Researcher: A glycine, the one residue with no side chain, lies in the middle of a helical face on our target, a four helix bundle protein from the Bacteroidota/Chlorobiota group. The binder is a 63-residue minibinder.

The target sequence is: MSVFSFERLIAWQKGRELALIIYKTTKQFLKDETFGLTSQMRRCSISIASNLAEGSGRNSYKDKARFSEIAYGSSLELLNQVILCYDFEYLNENEYLLVREKNTEVNMLIDGLYKSQMMKANQYS

The starting binder is: MSDDEARELEIDALFAQLRYLNHRFMQLFAEFERTGSQEVRRQIADVLRQIFEAFAKIEAAMA

Predicted starting complex, target first:
């Protein structure tokens, strides 16, 4: 079975790990959050990995960077939602720090990928 | 102006706005961590709403 190019992106790999953590973490939330915070967090976590995969399939570095920017925005949305989970006491401090650390790592990796893509877009345009 | 040129200008403007909003979020987030201000928390919520709206417009423009 061949490996798609996005599977080699560290940002995508860590985004996938973050999505798995978010799904596990939100399973324990109250039912009244199912269509609110849980749904929003799961959507954002999937959006990160999905947009990185979409960008890897684009031909131009400008288009690749566009999808990295969408993934970056999704990672910021998720970070706010993780903070809300702590504010609402859905996460204890240890859980919060772990999820926040992983979210921040993904955010930094996307930023680095974006900067590389924009540098290459300027070189080849 | 062709329809393709107008569409690319719209997409470029939406991504410029998204870059601005992402940067604004990071500034507000740092401020909130420093102060715990509920006013800053409200501003974060407003910026995120604008980011979500930008996502929807970008998705439509790039479809």
């Amino acid at each position: 079975m061949s490996v798609f190019s996005f599977e080699r992106l560290i940002a995508w790999q860590k985004g996938r790990e973050l999505a798995l953590i978010i799904y596990k973490t939100t399973k324990q939330f109250l039912k009244d959050e199912t269509f609110g915070l849980t749904s929003q967090m799961r959507r954002c976590s999937i959006s990160i990995a999905s947009n990185l995969a979409e960008g890897s399939g684009r031909n131009s570095y400008k288009d690749k960077a566009r999808f990295s920017e969408i993934a970056y925005g999704s990672s910021l949305e998720l970070l706010n939602q993780v903070i809300l989970c702590y504010d609402f006491e859905y996460l204890n401090e240890n859980e919060y720090l772990l999820v926040r650390e992983k979210n921040t790592e993904v955010n930094m990796l996307i930023d680095g990928l974006y900067k590389s893509q924009m540098m290459k877009a300027n070189q080849y345009s | 102006m062709s329809d393709d040129e107008a569409r690319e200008l719209e997409i470029d403007a939406l991504f410029a706005q998204l870059r601005y909003l992402n940067h604004r979020f990071m500034q507000l987030f740092a401020e909130f961590e420093r102060t715990g201000s509920q006013e800053v928390r409200r501003q974060i919520a407003d910026v995120l709403r604008q980011i979500f709206e930008a996502f929807a417009k970008i998705e439509a423009a790039m479809a």

How do they meet?

Modeller: All structures and binding effects here are computed, and none has been checked by experiment. The binder lays two helices around that glycine, target G73. Its hydrophobic side chains cover target I70, L76, L79 and I83, with salt bridges to target K62 and R66 at one end and D87 and R100 at the other.

Researcher: What does L48S, in binder helix 2, do?

Modeller: It is predicted to improve binding greatly, and the variant becomes the running best. Leucine only rests against target N80. Serine keeps that contact and hydrogen bonds to target E77 and N80, so a small hydroxyl seems to suit this polar spot. Binder N22 also gains a hydrogen bond to the backbone of target E69, and binder I51 meets target E77.

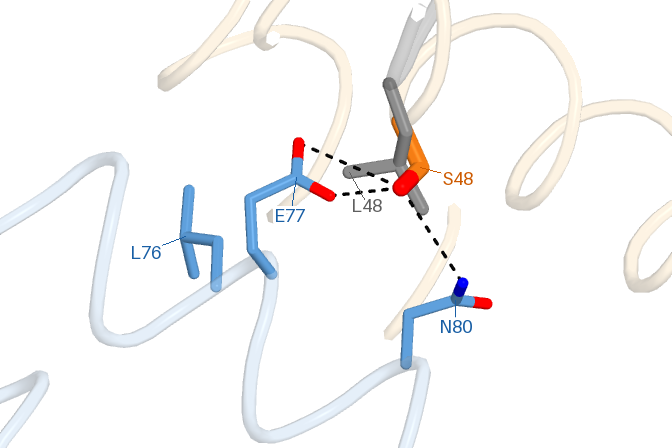
L48S beside target L76, E77 and N80, with the old side chain gray, the new one orange and target residues blue. Throughout, dashed lines are the polar contacts of just the one model drawn; the discussion ignores those that don't recur across predictions.

Researcher: With S48 carried forward, what about N22L in helix 1 and F55D in helix 2?

Modeller: That variant ranks far lower. Leucine still touches target Y72 and L76 but loses asparagine's hydrogen bonds to E69. Aspartate gives up the ring's packing against target I70, G73 and S74 and brings a negative charge near E77. Either edit could be responsible.

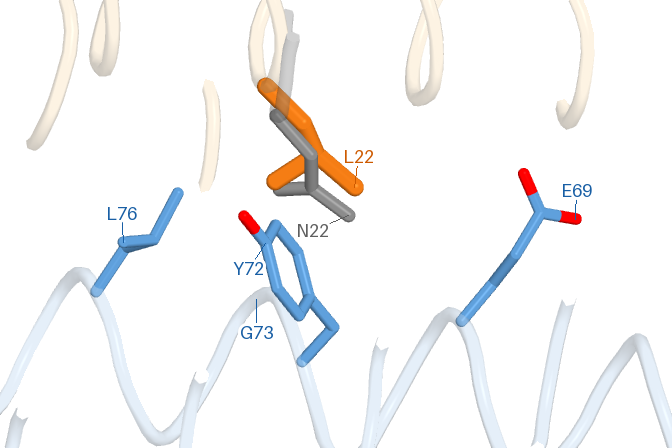
N22L with target E69, Y72, G73 and L76.

Researcher: And F15Q with R41Y, one on each helix?

Modeller: Predicted binding is much weaker. In the running best, F15 covers target R66 and I70, while R41 hydrogen bonds to target N80, touches I83 and pairs with D87. The variant cannot be placed reliably, so I can only infer that losing the ring, the charge or both is costly.

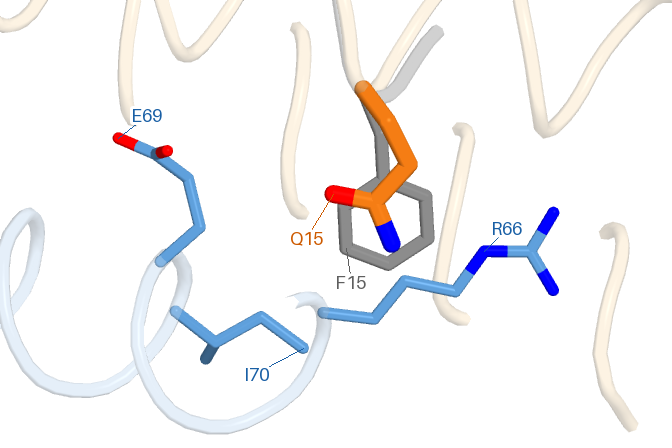
F15Q, overlaid on the earlier pose, with target R66, E69 and I70.

Researcher: How do F25L and E33R, both in helix 1, fare?

Modeller: Together they are predicted to diminish binding sharply. Binder F25 lies against target L76 and N80, and binder E33 forms a salt bridge with target R100. The new contacts are uncertain, but leucine offers less surface, and arginine could repel R100.

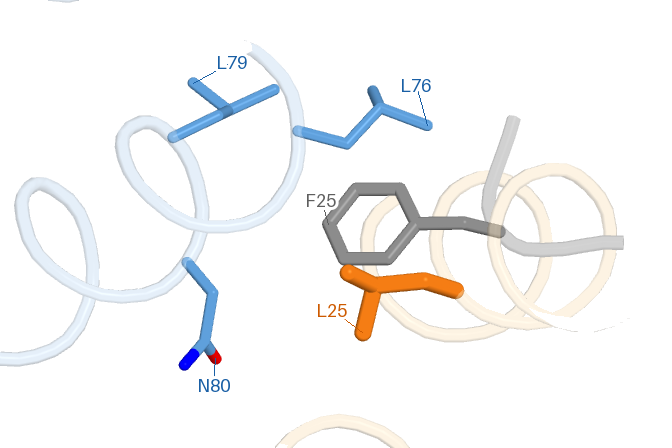
F25L near target L76, L79 and N80.

Researcher: What happens with F52G in helix 2?

Modeller: It ranks far below the running best. The phenylalanine leans on target E77, and no dependable arrangement emerges without it. Glycine removes that surface and may also loosen the binder's helix.

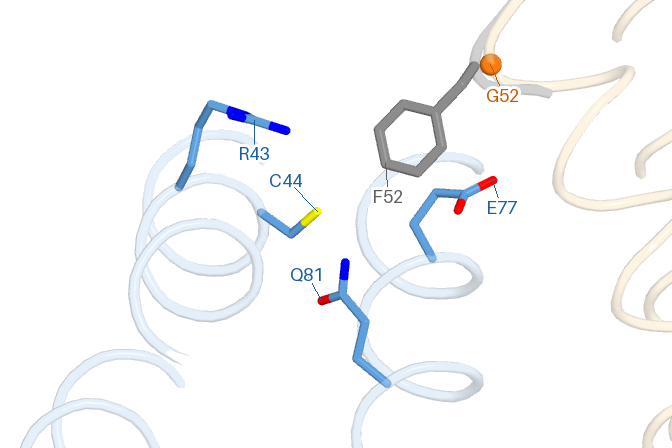
F52G, superimposed on the earlier pose, with target R43, C44, E77 and Q81.

Researcher: Suppose helix 1 takes F15D and F29Y.

Modeller: The pair is predicted to impair binding severely, and the modelled placement is unreliable. Aspartate puts a charge where a ring covers target R66 and I70. Tyrosine adds a hydroxyl to the ring that meets target L79, I83 and R100. Burying either polar group could be expensive, but their effects cannot be separated.

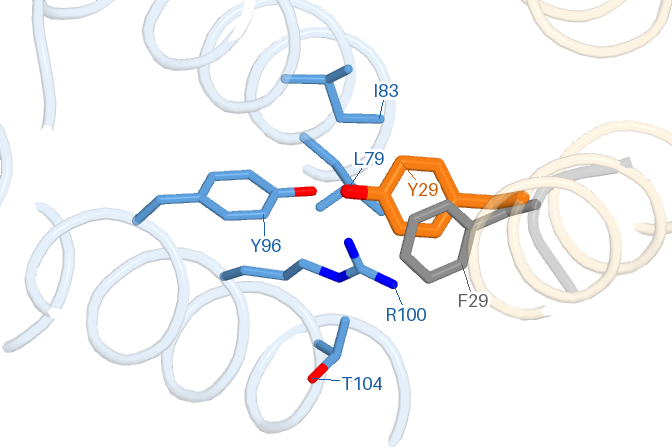
F29Y, laid onto the earlier pose, with target L79, I83, Y96, R100 and T104.

Researcher: What about F15V and F25S on the same helix?

Modeller: This variant ranks much lower. Both edits shrink aromatic residues, one over target R66 and I70, the other over L76 and N80. No clear binding position remains, plausibly because valine and serine leave too much space unfilled.

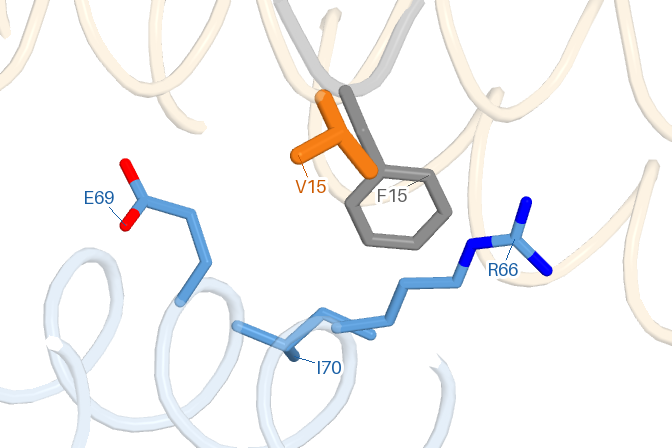
F15V alongside target R66, E69 and I70.

Researcher: How does F55W in helix 2 compare?

Modeller: Its predicted binding is far weaker. Phenylalanine fits against target I70, G73 and S74, where the glycine allows a close approach. Tryptophan may be too bulky there, though the complex is too uncertain to show a clash.

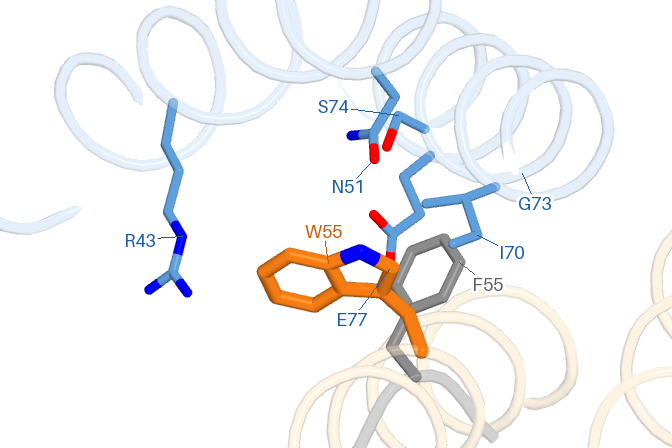
F55W among target R43, N51, I70, G73, S74 and E77.

Researcher: And F15Y by itself, in helix 1?

Modeller: It ranks far lower, although it adds only a hydroxyl. Phenylalanine's contacts with target R66 and I70 have no trustworthy counterpart in the variant. The ring tip may lack room for an oxygen, or a partner to replace the water that the hydroxyl sheds.

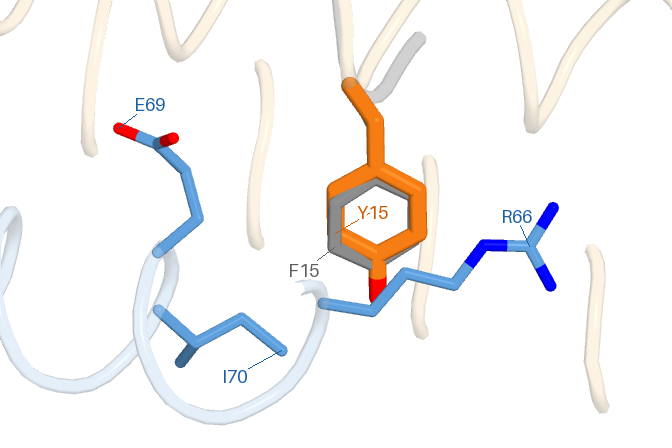
F15Y, overlaid on the earlier pose, with target R66, E69 and I70.

Researcher: What do I44Y and I51R do in helix 2?

Modeller: They are predicted to diminish binding greatly. Binder I44 only grazes target N80, while binder I51 sits against target G73 and E77. Arginine might seem a natural partner for E77, but there is no reliable pose to support that pairing. The larger side chains may crowd the interface.

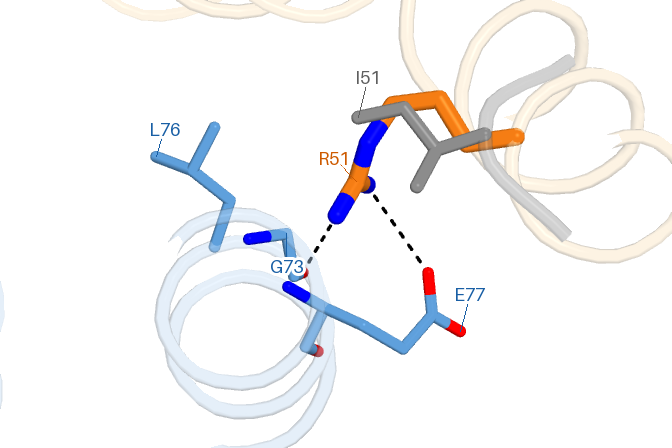
I51R with target G73, L76 and E77.

Researcher: Where does N22G, in helix 1, rank?

Modeller: Far lower. Asparagine hydrogen bonds to target E69, including its backbone, and lies against Y72 and L76. Glycine loses those bonds and hardly reaches the latter residues. Binder L18 also loses target I70, and new contacts from binder F15 to target E69 and binder I51 to target L76 apparently do not compensate.

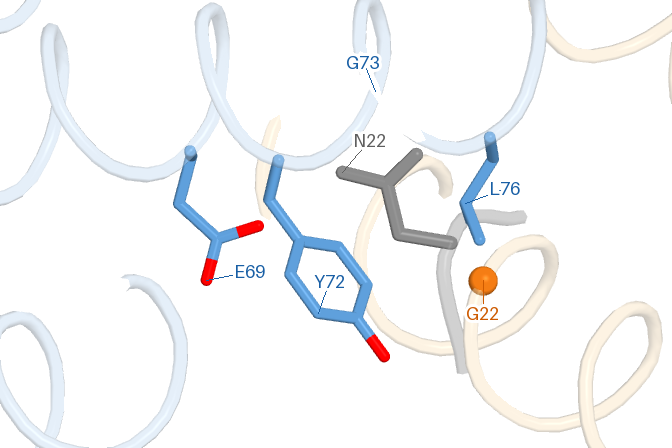
N22G near target E69, Y72, G73 and L76.

Researcher: What follows from R41F in helix 2?

Modeller: Predicted binding is weaker. Phenylalanine settles against target I83 and L84, but arginine's hydrogen bond to N80 and salt bridge to D87 are gone. Binder R19 also loses contact with target Y114, and binder N22 loses a hydrogen bond to target E69. Hydrophobic contact seems a poor trade for these polar links.

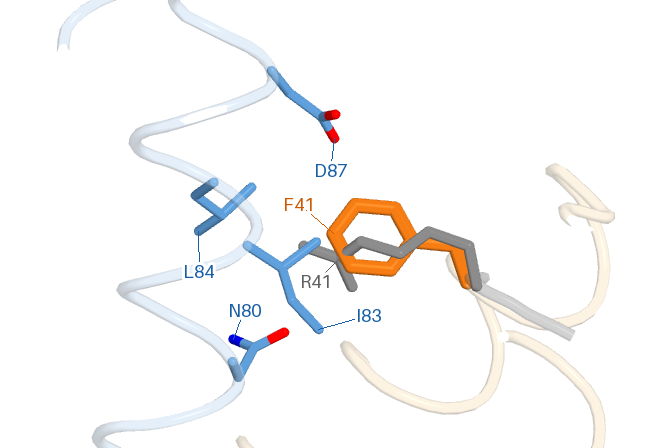
R41F beside target N80, I83, L84 and D87.

Researcher: And I11H, early in helix 1?

Modeller: That edit is predicted to impair binding heavily. Isoleucine merely brushes target R66, and the histidine variant has no well-defined placement. The contacts do not explain so large an effect.

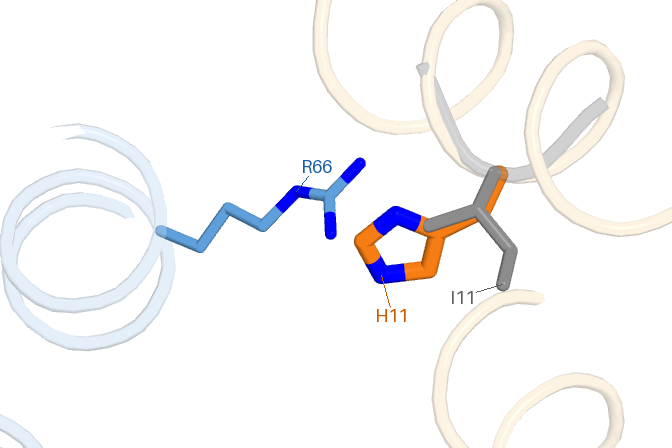
I11H, superimposed on the earlier pose, with target R66.

Researcher: What about M26Q, further along that helix?

Modeller: The variant ranks lower. Methionine touches target L76; glutamine keeps that contact and adds packing and a hydrogen bond with target Y72. The cost of stripping water from the amide may outweigh the new bond.

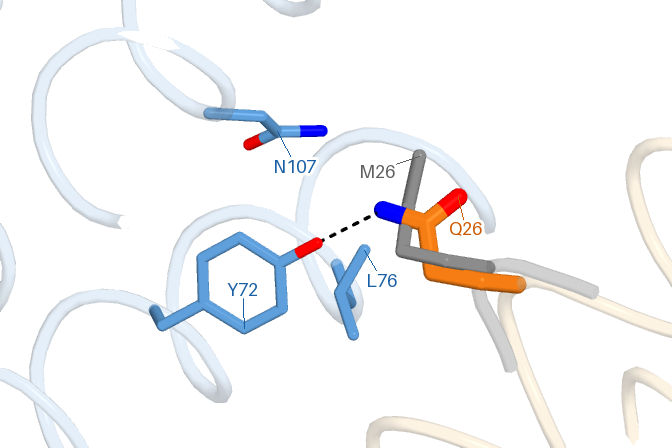
M26Q with target Y72, L76 and N107.

Researcher: How does F29Q in helix 1 combine with F52Y in helix 2?

Modeller: Predicted binding becomes much weaker. Glutamine replaces the ring against target L79, I83 and R100, while tyrosine adds a hydroxyl to the ring beside target E77. Lost hydrophobic cover is a possible cause, but the new geometry is unresolved and neither edit is isolated.

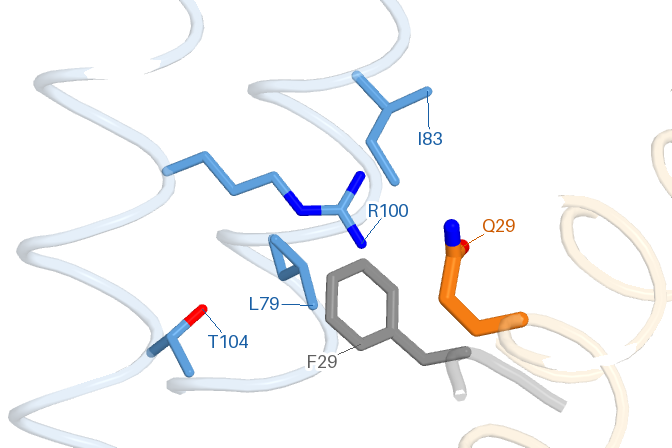
F29Q near target L79, I83, R100 and T104.

Researcher: What does I51Y do in helix 2?

Modeller: It is predicted to boost binding, and joins S48 in the running best. Tyrosine retains isoleucine's contacts with target G73 and E77 and hydrogen bonds to S74, including its backbone. Having partners for the hydroxyl probably helps. Other contacts shift too: binder F25 moves from target N80 to E77, binder F29 gains target L76, and binder N22 loses a hydrogen bond to target E69.

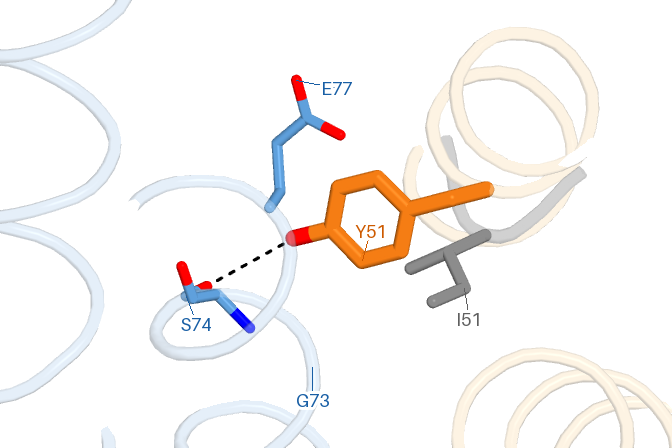
I51Y alongside target G73, S74 and E77.

Researcher: With Y51 present, how does F52G fare?

Modeller: It ranks far lower here too. The ring against target E77 disappears, and the binder again has no convincing placement. A neighbouring tyrosine does not appear to replace what F52 provides, whether at the interface or within the binder's fold.

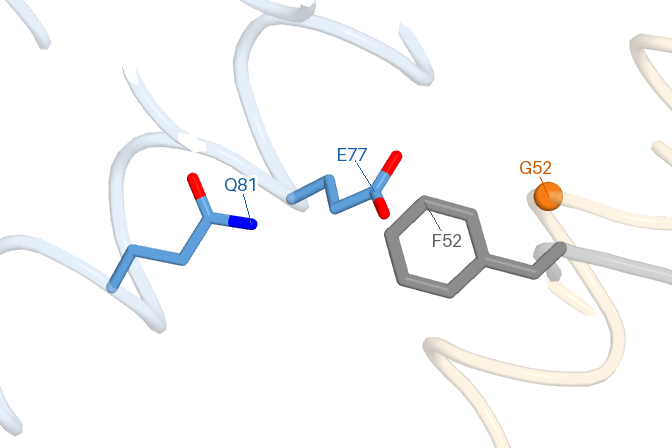
F52G with target E77 and Q81.

Researcher: And N22I in helix 1, on the same running best?

Modeller: Predicted binding is far weaker. In this background asparagine rests against target Y72 and L76; isoleucine keeps both and adds G73, so lost packing is no explanation. Since the leucine and glycine variants also rank much lower, I infer that the position prefers asparagine's shape and polarity.

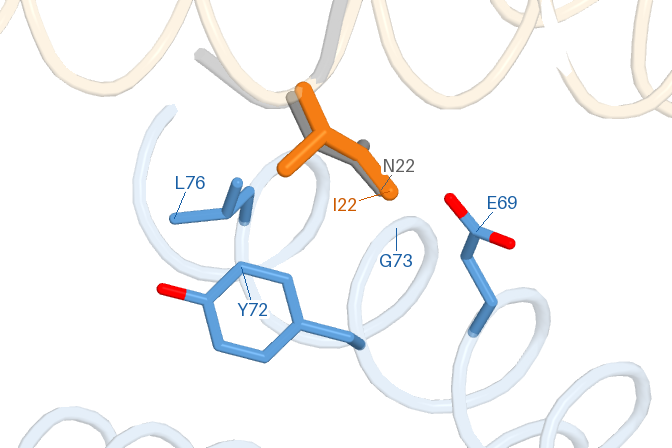
N22I among target E69, Y72, G73 and L76.

Researcher: What about Y51I together with F55K, in helix 2?

Modeller: The variant ranks far higher and becomes the running best. Isoleucine gives up the hydrogen bonds to target S74 and lies against G73, L76 and E77. Lysine keeps phenylalanine's contact with target I70, hydrogen bonds to S74 and forms a salt bridge with E77. With I51 restored, F55K is the only difference from the lower-ranked L48S variant, which points to lysine as the source of the gain. It offers a slender hydrocarbon stem and a positive tip, which neither aspartate nor tryptophan can supply.

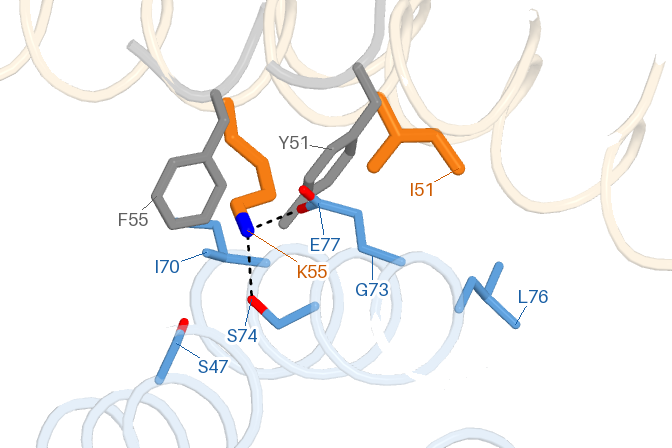
Y51I and F55K with target S47, I70, G73, S74, L76 and E77.

Researcher: Which design ranks highest overall?

Modeller: That one, which carries L48S and F55K and ranks far above the start, with a confidently predicted interface.

Its sequence is: MSDDEARELEIDALFAQLRYLNHRFMQLFAEFERTGSQEVRRQIADVSRQIFEAKAKIEAAMA

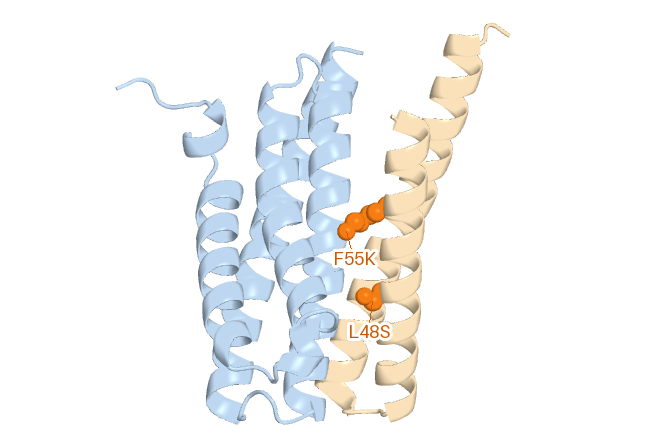
The whole final complex, with the target pale blue, the binder pale orange and the side chains changed by L48S and F55K as orange spheres.

Researcher: So what does this target want from a binder?

Modeller: The predictions favor hydrophobic cover from helix 1: F15 and L18 over target I70, F25 and M26 over target L76, and F29 over target L79 and I83. Single edits support F15 and M26, whereas F25 and F29 change only in paired edits and L18 is never varied. Amid these residues, asparagine is preferred at 22, and nearby the binder's E8 and D12 pair with target K62 and R66.

On helix 2, they favor partners for the target's polar stripe: arginine at 41 for target N80 and D87, a small serine at 48 beside target N80, and lysine at 55 for target S74 and E77. In the final model that serine only rests against N80, so its size may matter as much as its hydroxyl. Position 51 takes isoleucine alongside K55, though tyrosine ranks higher alongside F55, and position 52 favors phenylalanine.

The predictions argue against glycine at binder 22 or 52, branched hydrophobic residues at 22, histidine at 11, tyrosine at 15, glutamine at 26, an aromatic ring at 41, and tryptophan or, less certainly, an acid at 55.